Biochemist: Which surface does this antibody Fv cover on the target, a bacterial DUF7718 domain-containing protein?

The target sequence is: MRTVEFRRLLDDENALRVRFGLESGQVVEFVVQLECIFENRWVAVIRYDTAHGFAHCDRLHPYEPTLKTRIETRNYNEALTVALNDLGTHWQDYRNRYERWLNQR

The starting design is: VH: QVHLVQSGSELKKPGASVKVSCKASGYDLTFTKMKWVRQAPGQGLEWMGWISFPNGKPAYAQGFTGRFVFSLDTSVDTAFLEISSLKTEDTGIYYCATHQQIEVENPSGQFKVGEVWGRGTLVTVSS VL: QSVLTQPPSASGTPGQSVNISCSGSSSKIRKRAVYWYQQLPGTAPKLLIYRNSNRPSGVPDRFSGSKSDTSASLAISGLRSEDEADYYCATYDHSKNQYLFGGGTKLTVL

The two are predicted to dock like this:
């Protein structure tokens, strides 16, 4: 298995963490995670991964349990593409939602 | 290296329009946004807003929601600022800027952050 | 009041140190990252400090930032004539998509 891993800034305080494994040109596992700075600390806000043998999206919350949602695609290559597009396009909304939750206490 | 190249200075009359360009080179814009900043003569920096490359959607600061339009041409990696119905108080230097990831040796470690700025476009509005 | 307040000017002699303050309400400073920009005469701004105290590559360690609940400070040690510039603090509010810039401080090196 060949692993590709990198982090990419969305702006000064927000980043994507990306890791995926390849076998014969096929994605066999991945993690795509939105990380945001709150009070000078990096905090995971939402994550797509394959940790349990299927693609899923974890909605992280500062005070409530993680909500897991299965991602239905033909394969992990397509699931990885969905994850990158969703987080690359909507990360500001996800950050703002998490910040509102943080500020409820 | 990464550069932001802005269009040349403009001299306009009140009521005209202007379109400033900001071309990115040596940079992957897939997940980034372009900031716009104004500086009137003898004044400080004033943030105008940004435009997001992934979805083409602008966000404008208060006071810039009317005559100011951000747009993109992703085929040439260029952001645009258009100002309509120019007023003399629109005179100033208009900068584009974007953030830059400089050093990431450890994916679980800390980013080093930078910013790339265009050299600015002087827009002069006088009758 | 949503203004970040900086002294309009500061001065020092070569080799000495200077601090430039940036003050505001607790909601503007305590919970938001503070950024510092240097603008040399006739040039674009340059990011000097990000997220309170971090330096981008190429910024010497004689520039340092610090923050408290209602103020931030840029310290410049070992002053050089090339440090003569305008210095701006800024914060960013992601929920409102809004930067807030300080009014700027003109540093003179005598």

Structural biologist: It covers a strand near the N-terminus, the acidic turn that follows, and a neighboring helix. All structures and binding outcomes here are computational predictions, not measurements, and only experiments could confirm them. Binder residues are marked VH or VL and numbered sequentially along each chain; unmarked residues are the target's.

Biochemist: The first trial combines VH Val113Pro/VL Ala33Leu. The valine touches target Asp12, and the alanine grazes Glu13. What happens?

Structural biologist: The modelled interface improves, making this the current lead. The proline reaches Leu9 as well as Asp12, and the leucine rests against Glu13. In CDR-H3, VH Ile102 and VH Val104 gain backbone hydrogen bonds to Leu9 and Arg7, and VH Glu103 forms a salt bridge with Arg8. Proline may steady that loop, but neither replacement can be credited alone.

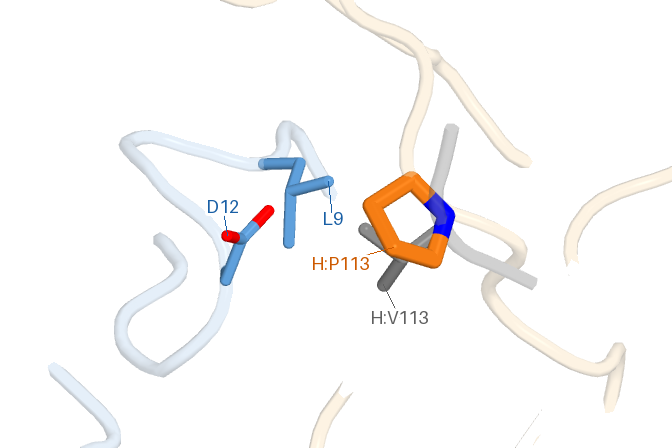
VH Val113Pro with target Leu9 and Asp12, showing the old side chain in gray, the new in orange and the target in blue. Throughout, dashed lines are the polar contacts of just the one model drawn; the description keeps to bonds found in a majority of the models.

Biochemist: What about VH Asn55Arg/Glu105Pro? The asparagine skims Thr89, and the glutamate skims Glu5 and Phe6.

Structural biologist: The pair scores level with the current lead and is not kept. Arginine hydrogen-bonds to Thr89, while proline only brushes Glu5. The new backbone pairing and Arg8 salt bridge disappear, perhaps cancelling any gain.

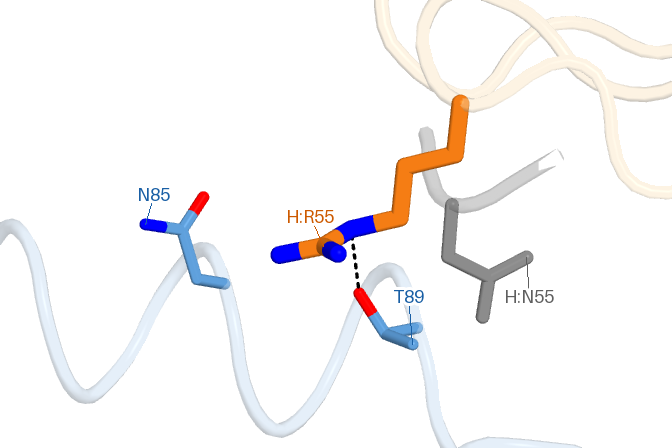
VH Asn55Arg with target Asn85 and Thr89.

Biochemist: VL Tyr92, in CDR-L3, hydrogen-bonds to target Gln92. How does VL Tyr92Leu fare?

Structural biologist: The predicted effect is neutral, so tyrosine stays. Leucine cannot make that bond and leans on Glu13 instead, which suggests the bond is dispensable.

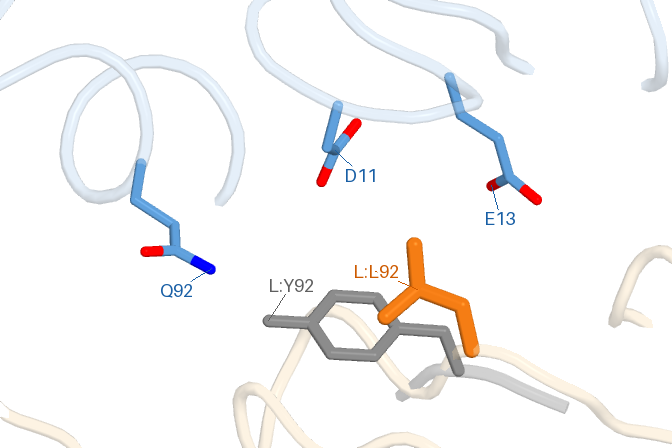
VL Tyr92Leu with target Asp11, Glu13 and Gln92.

Biochemist: And VH Pro107Ile, where the CDR-H3 proline lies against Glu5 and Arg7?

Structural biologist: The calculation has no preference, and proline remains. Isoleucine touches the same residues, so either nonpolar side chain seems adequate.

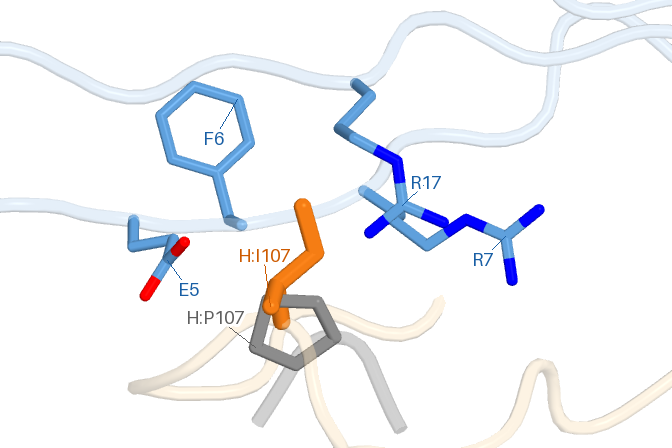
VH Pro107Ile with target Glu5, Phe6, Arg7 and Arg17.

Biochemist: In CDR-H2, VH Pro54 sits loosely beside Gly88 and Thr89 of the helix. What does VH Pro54Asn do?

Structural biologist: It scores about the same and is set aside. Asparagine hydrogen-bonds to Thr89 and the Gly88 backbone, but CDR-H3 loses its pairing with the strand, possibly an even trade.

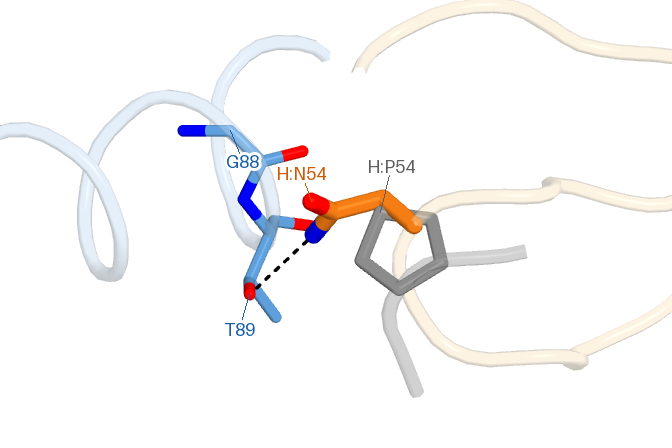
VH Pro54Asn with target Gly88 and Thr89.

Biochemist: Next is VL His94Tyr in CDR-L3. The histidine contacts Arg95, hydrogen-bonds to Glu13, and bonds to Asn96 through its backbone.

Structural biologist: This is expected to enhance affinity and joins the current lead. Tyrosine hydrogen-bonds to Asp11 and Asn14, nestles against Asp11, Glu13, Trp91, Gln92 and Arg95, and bonds through its backbone to Gln92 and Asn96. The longer, hydroxyl-tipped aromatic probably fills the space between turn and helix better.

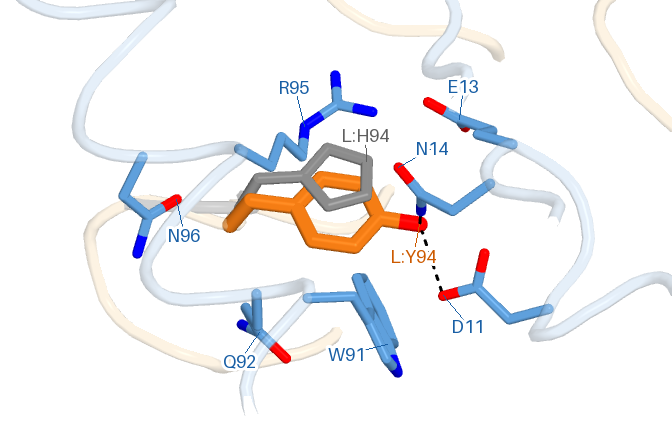
VL His94Tyr with target Asp11, Glu13, Asn14, Trp91, Gln92, Arg95 and Asn96.

Biochemist: VL Leu33, in CDR-L1, now touches Glu13 and Ile37. What follows from VL Leu33Val?

Structural biologist: The modelled interface deteriorates, so leucine is retained. Valine still meets Glu13 but appears too short for the hydrophobic contact with Ile37.

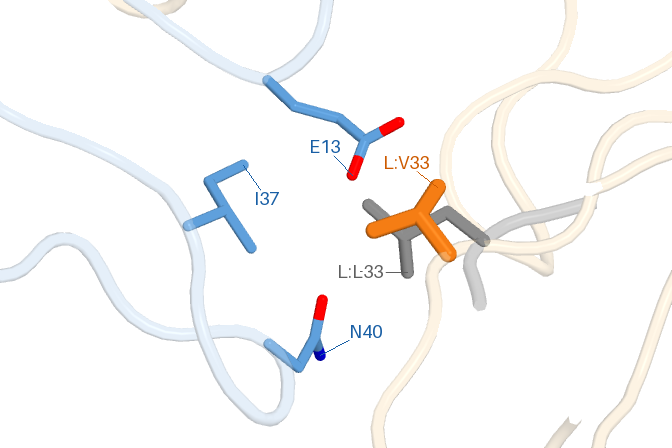
VL Leu33Val with target Glu13, Ile37 and Asn40.

Biochemist: VH Gln101, in CDR-H3, lies along Arg8 and hydrogen-bonds to it. What about VH Gln101Glu?

Structural biologist: It is disfavored by the calculation and dropped. Glutamate forms a salt bridge with Arg8, but VH Ile102 loses hold of Leu9, and VH Glu103 no longer rests against Arg8. The two glutamates may compete for that arginine.

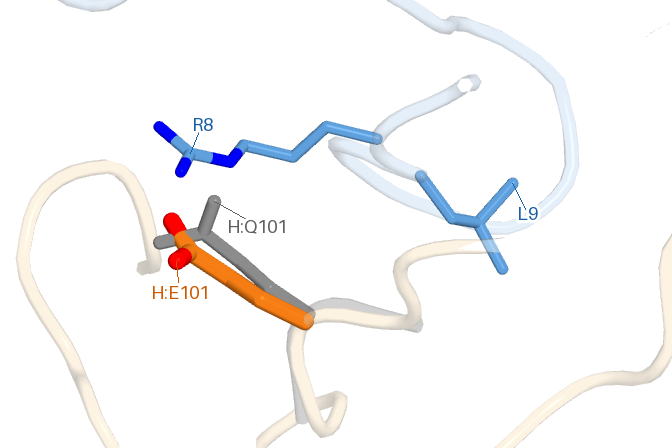
VH Gln101Glu with target Arg8 and Leu9.

Biochemist: Further along that loop, VH Gly109 only grazes Arg7. Does VH Gly109Ser matter?

Structural biologist: The prediction is essentially unchanged, and glycine stays. Serine makes no lasting target contact, presumably leaving it little to contribute.

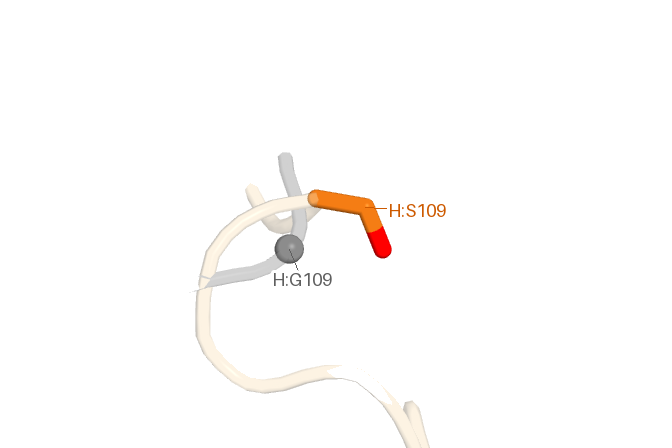
VH Gly109Ser, with no target residue close enough to be drawn.

Biochemist: In CDR-H1, VH Lys33 hydrogen-bonds to Gln92. How does VH Lys33Arg compare?

Structural biologist: It scores above the current lead and is carried forward. Arginine keeps the Gln92 bond and adds contact with Trp91. Its flat, charged guanidinium group suits an aromatic neighbor, which may explain the gain.

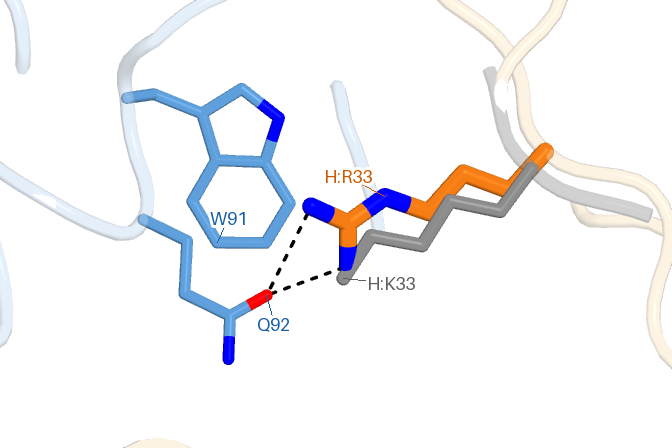
VH Lys33Arg with target Trp91 and Gln92.

Biochemist: Then VH Val104Thr, at a residue whose backbone pairs with that of Arg7?

Structural biologist: No real change is predicted, so valine remains. Threonine keeps the pairing, plausibly because both side chains are beta-branched and suit an extended backbone.

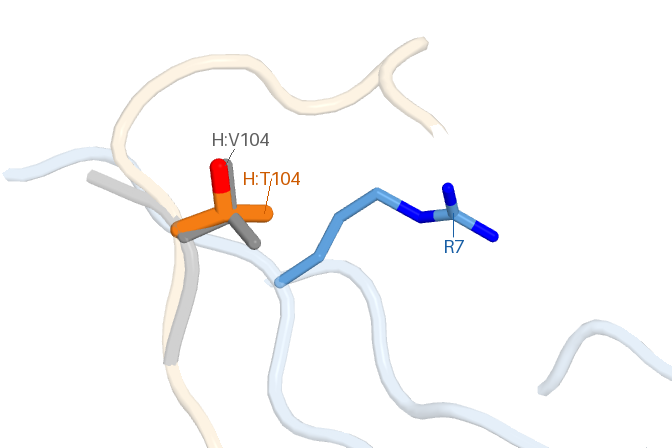
VH Val104Thr with target Arg7.

Biochemist: VL Tyr94 spans the turn and helix, from Asp11 and Asn14 across to Trp91 and Arg95. What does VL Tyr94Thr give?

Structural biologist: The predicted effect is strongly negative, and tyrosine stays. Threonine still hydrogen-bonds to Asp11 and Asn14 and touches Trp91 and Arg95. However, it loses the close fit against Asp11, Glu13 and Gln92, along with the backbone bond to Asn96. A hydroxyl apparently cannot substitute for the ring's bulk.

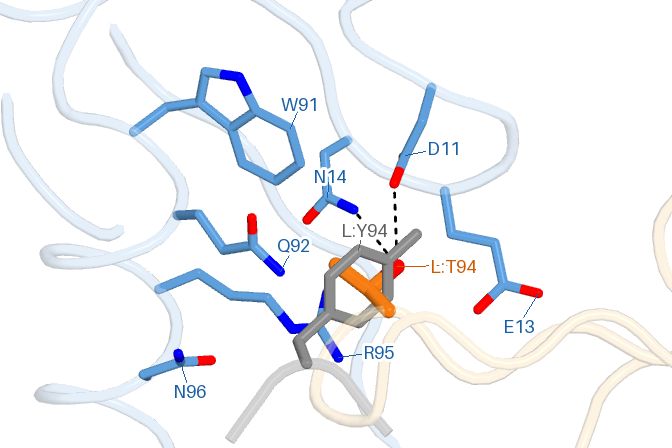
VL Tyr94Thr with target Asp11, Glu13, Asn14, Trp91, Gln92, Arg95 and Asn96.

Biochemist: VH Pro54 now rests on Thr89. What about VH Pro54Ser?

Structural biologist: It scores on a par with the current lead and is not adopted. Serine keeps the contact and adds a hydrogen bond to Thr89. As with asparagine, such a bond may merely replace one to water.

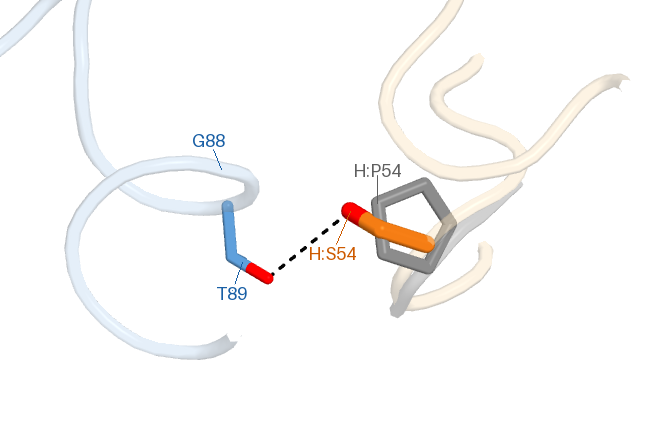
VH Pro54Ser with target Gly88 and Thr89.

Biochemist: VH Phe111, in CDR-H3, sits among Arg7, Arg8, Leu9, Ala15 and Trp42. What happens with VH Phe111Met?

Structural biologist: Expected affinity hardly shifts, and phenylalanine is kept. Methionine gives up Arg8 and Ala15 but still covers Arg7, Leu9 and Trp42, so hydrophobic bulk may matter more here than aromaticity.

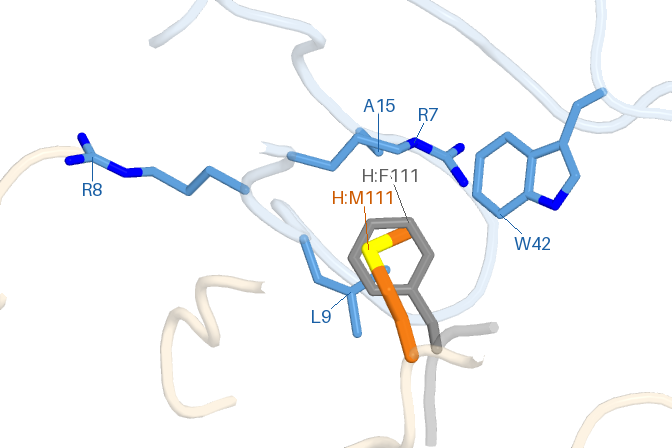
VH Phe111Met with target Arg7, Arg8, Leu9, Ala15 and Trp42.

Biochemist: And VL Leu33Tyr, replacing the leucine that meets Glu13 and Ile37?

Structural biologist: The calculation rates them alike, so leucine stays. Tyrosine holds both contacts and hydrogen-bonds to the side chain and backbone of Asn40. Taken with the valine result, this suggests that reaching Ile37 is what counts.

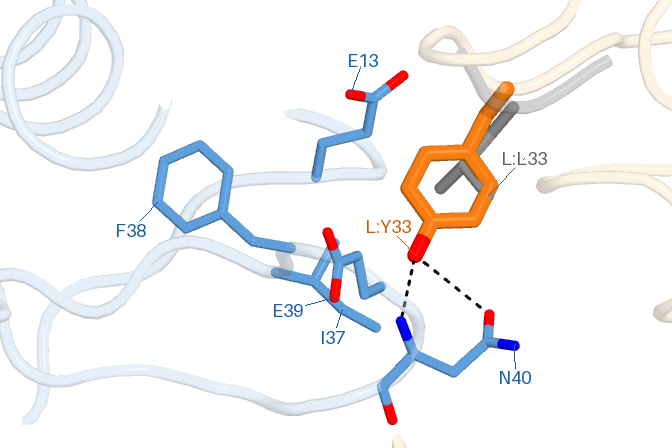
VL Leu33Tyr with target Glu13, Ile37, Phe38, Glu39 and Asn40.

Biochemist: What about VH Glu105Tyr, where the glutamate lightly brushes Glu5 and Phe6?

Structural biologist: The modelled interface is about as good as before, and glutamate remains. Tyrosine settles against Phe6, but the contacts do not explain why that brings no gain.

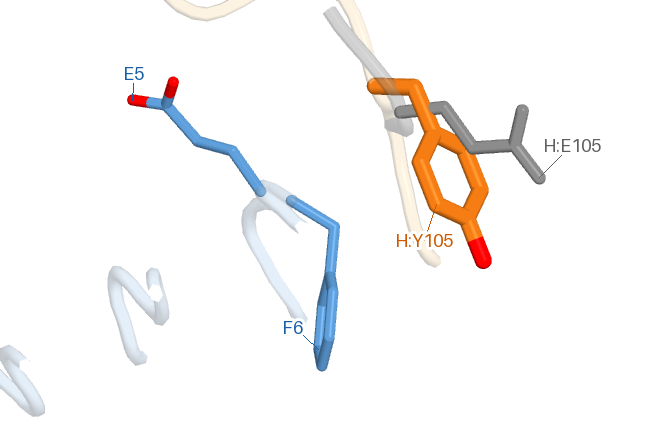
VH Glu105Tyr with target Glu5 and Phe6.

Biochemist: Which design comes out best overall?

Structural biologist: The one carrying VH Lys33Arg/Val113Pro and VL Ala33Leu/His94Tyr. It scores far above the start, and its interface is predicted with confidence.

Its sequence is: VH: QVHLVQSGSELKKPGASVKVSCKASGYDLTFTRMKWVRQAPGQGLEWMGWISFPNGKPAYAQGFTGRFVFSLDTSVDTAFLEISSLKTEDTGIYYCATHQQIEVENPSGQFKPGEVWGRGTLVTVSS VL: QSVLTQPPSASGTPGQSVNISCSGSSSKIRKRLVYWYQQLPGTAPKLLIYRNSNRPSGVPDRFSGSKSDTSASLAISGLRSEDEADYYCATYDYSKNQYLFGGGTKLTVL

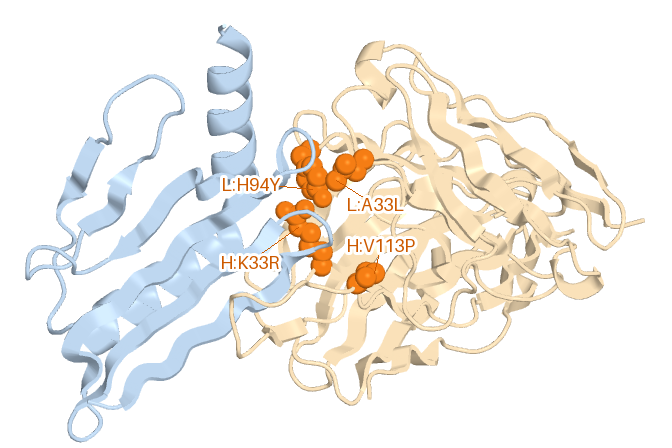
The final complex, with the target in pale blue, the binder in pale orange and side chains that differ from the start as orange spheres.

Biochemist: So what does this target want from a binder?

Structural biologist: The predictions favor tyrosine at VL 94, bridging the acidic turn and the helix, and arginine at VH 33, against Trp91 and Gln92. At VL 33 they favor a side chain long enough to reach Ile37, such as leucine or tyrosine.

Along the strand, the best model pairs the backbone of VH 102 and VH 104 with Leu9 and Arg7, sets VH Glu103 against Arg8, and covers Leu9 and Trp42 with a large hydrophobic residue at VH 111. Proline at VH 113 belongs to this arrangement, though its own contribution is not isolated.

The calculations argue against shrinking VL 94 or VL 33, and against glutamate at VH 101. Extra hydrogen bonds to Thr89 or Asn40 bring no predicted advantage, so close-fitting side chains between the turn, the helix and Ile37 look more valuable than added polar contacts at the edges.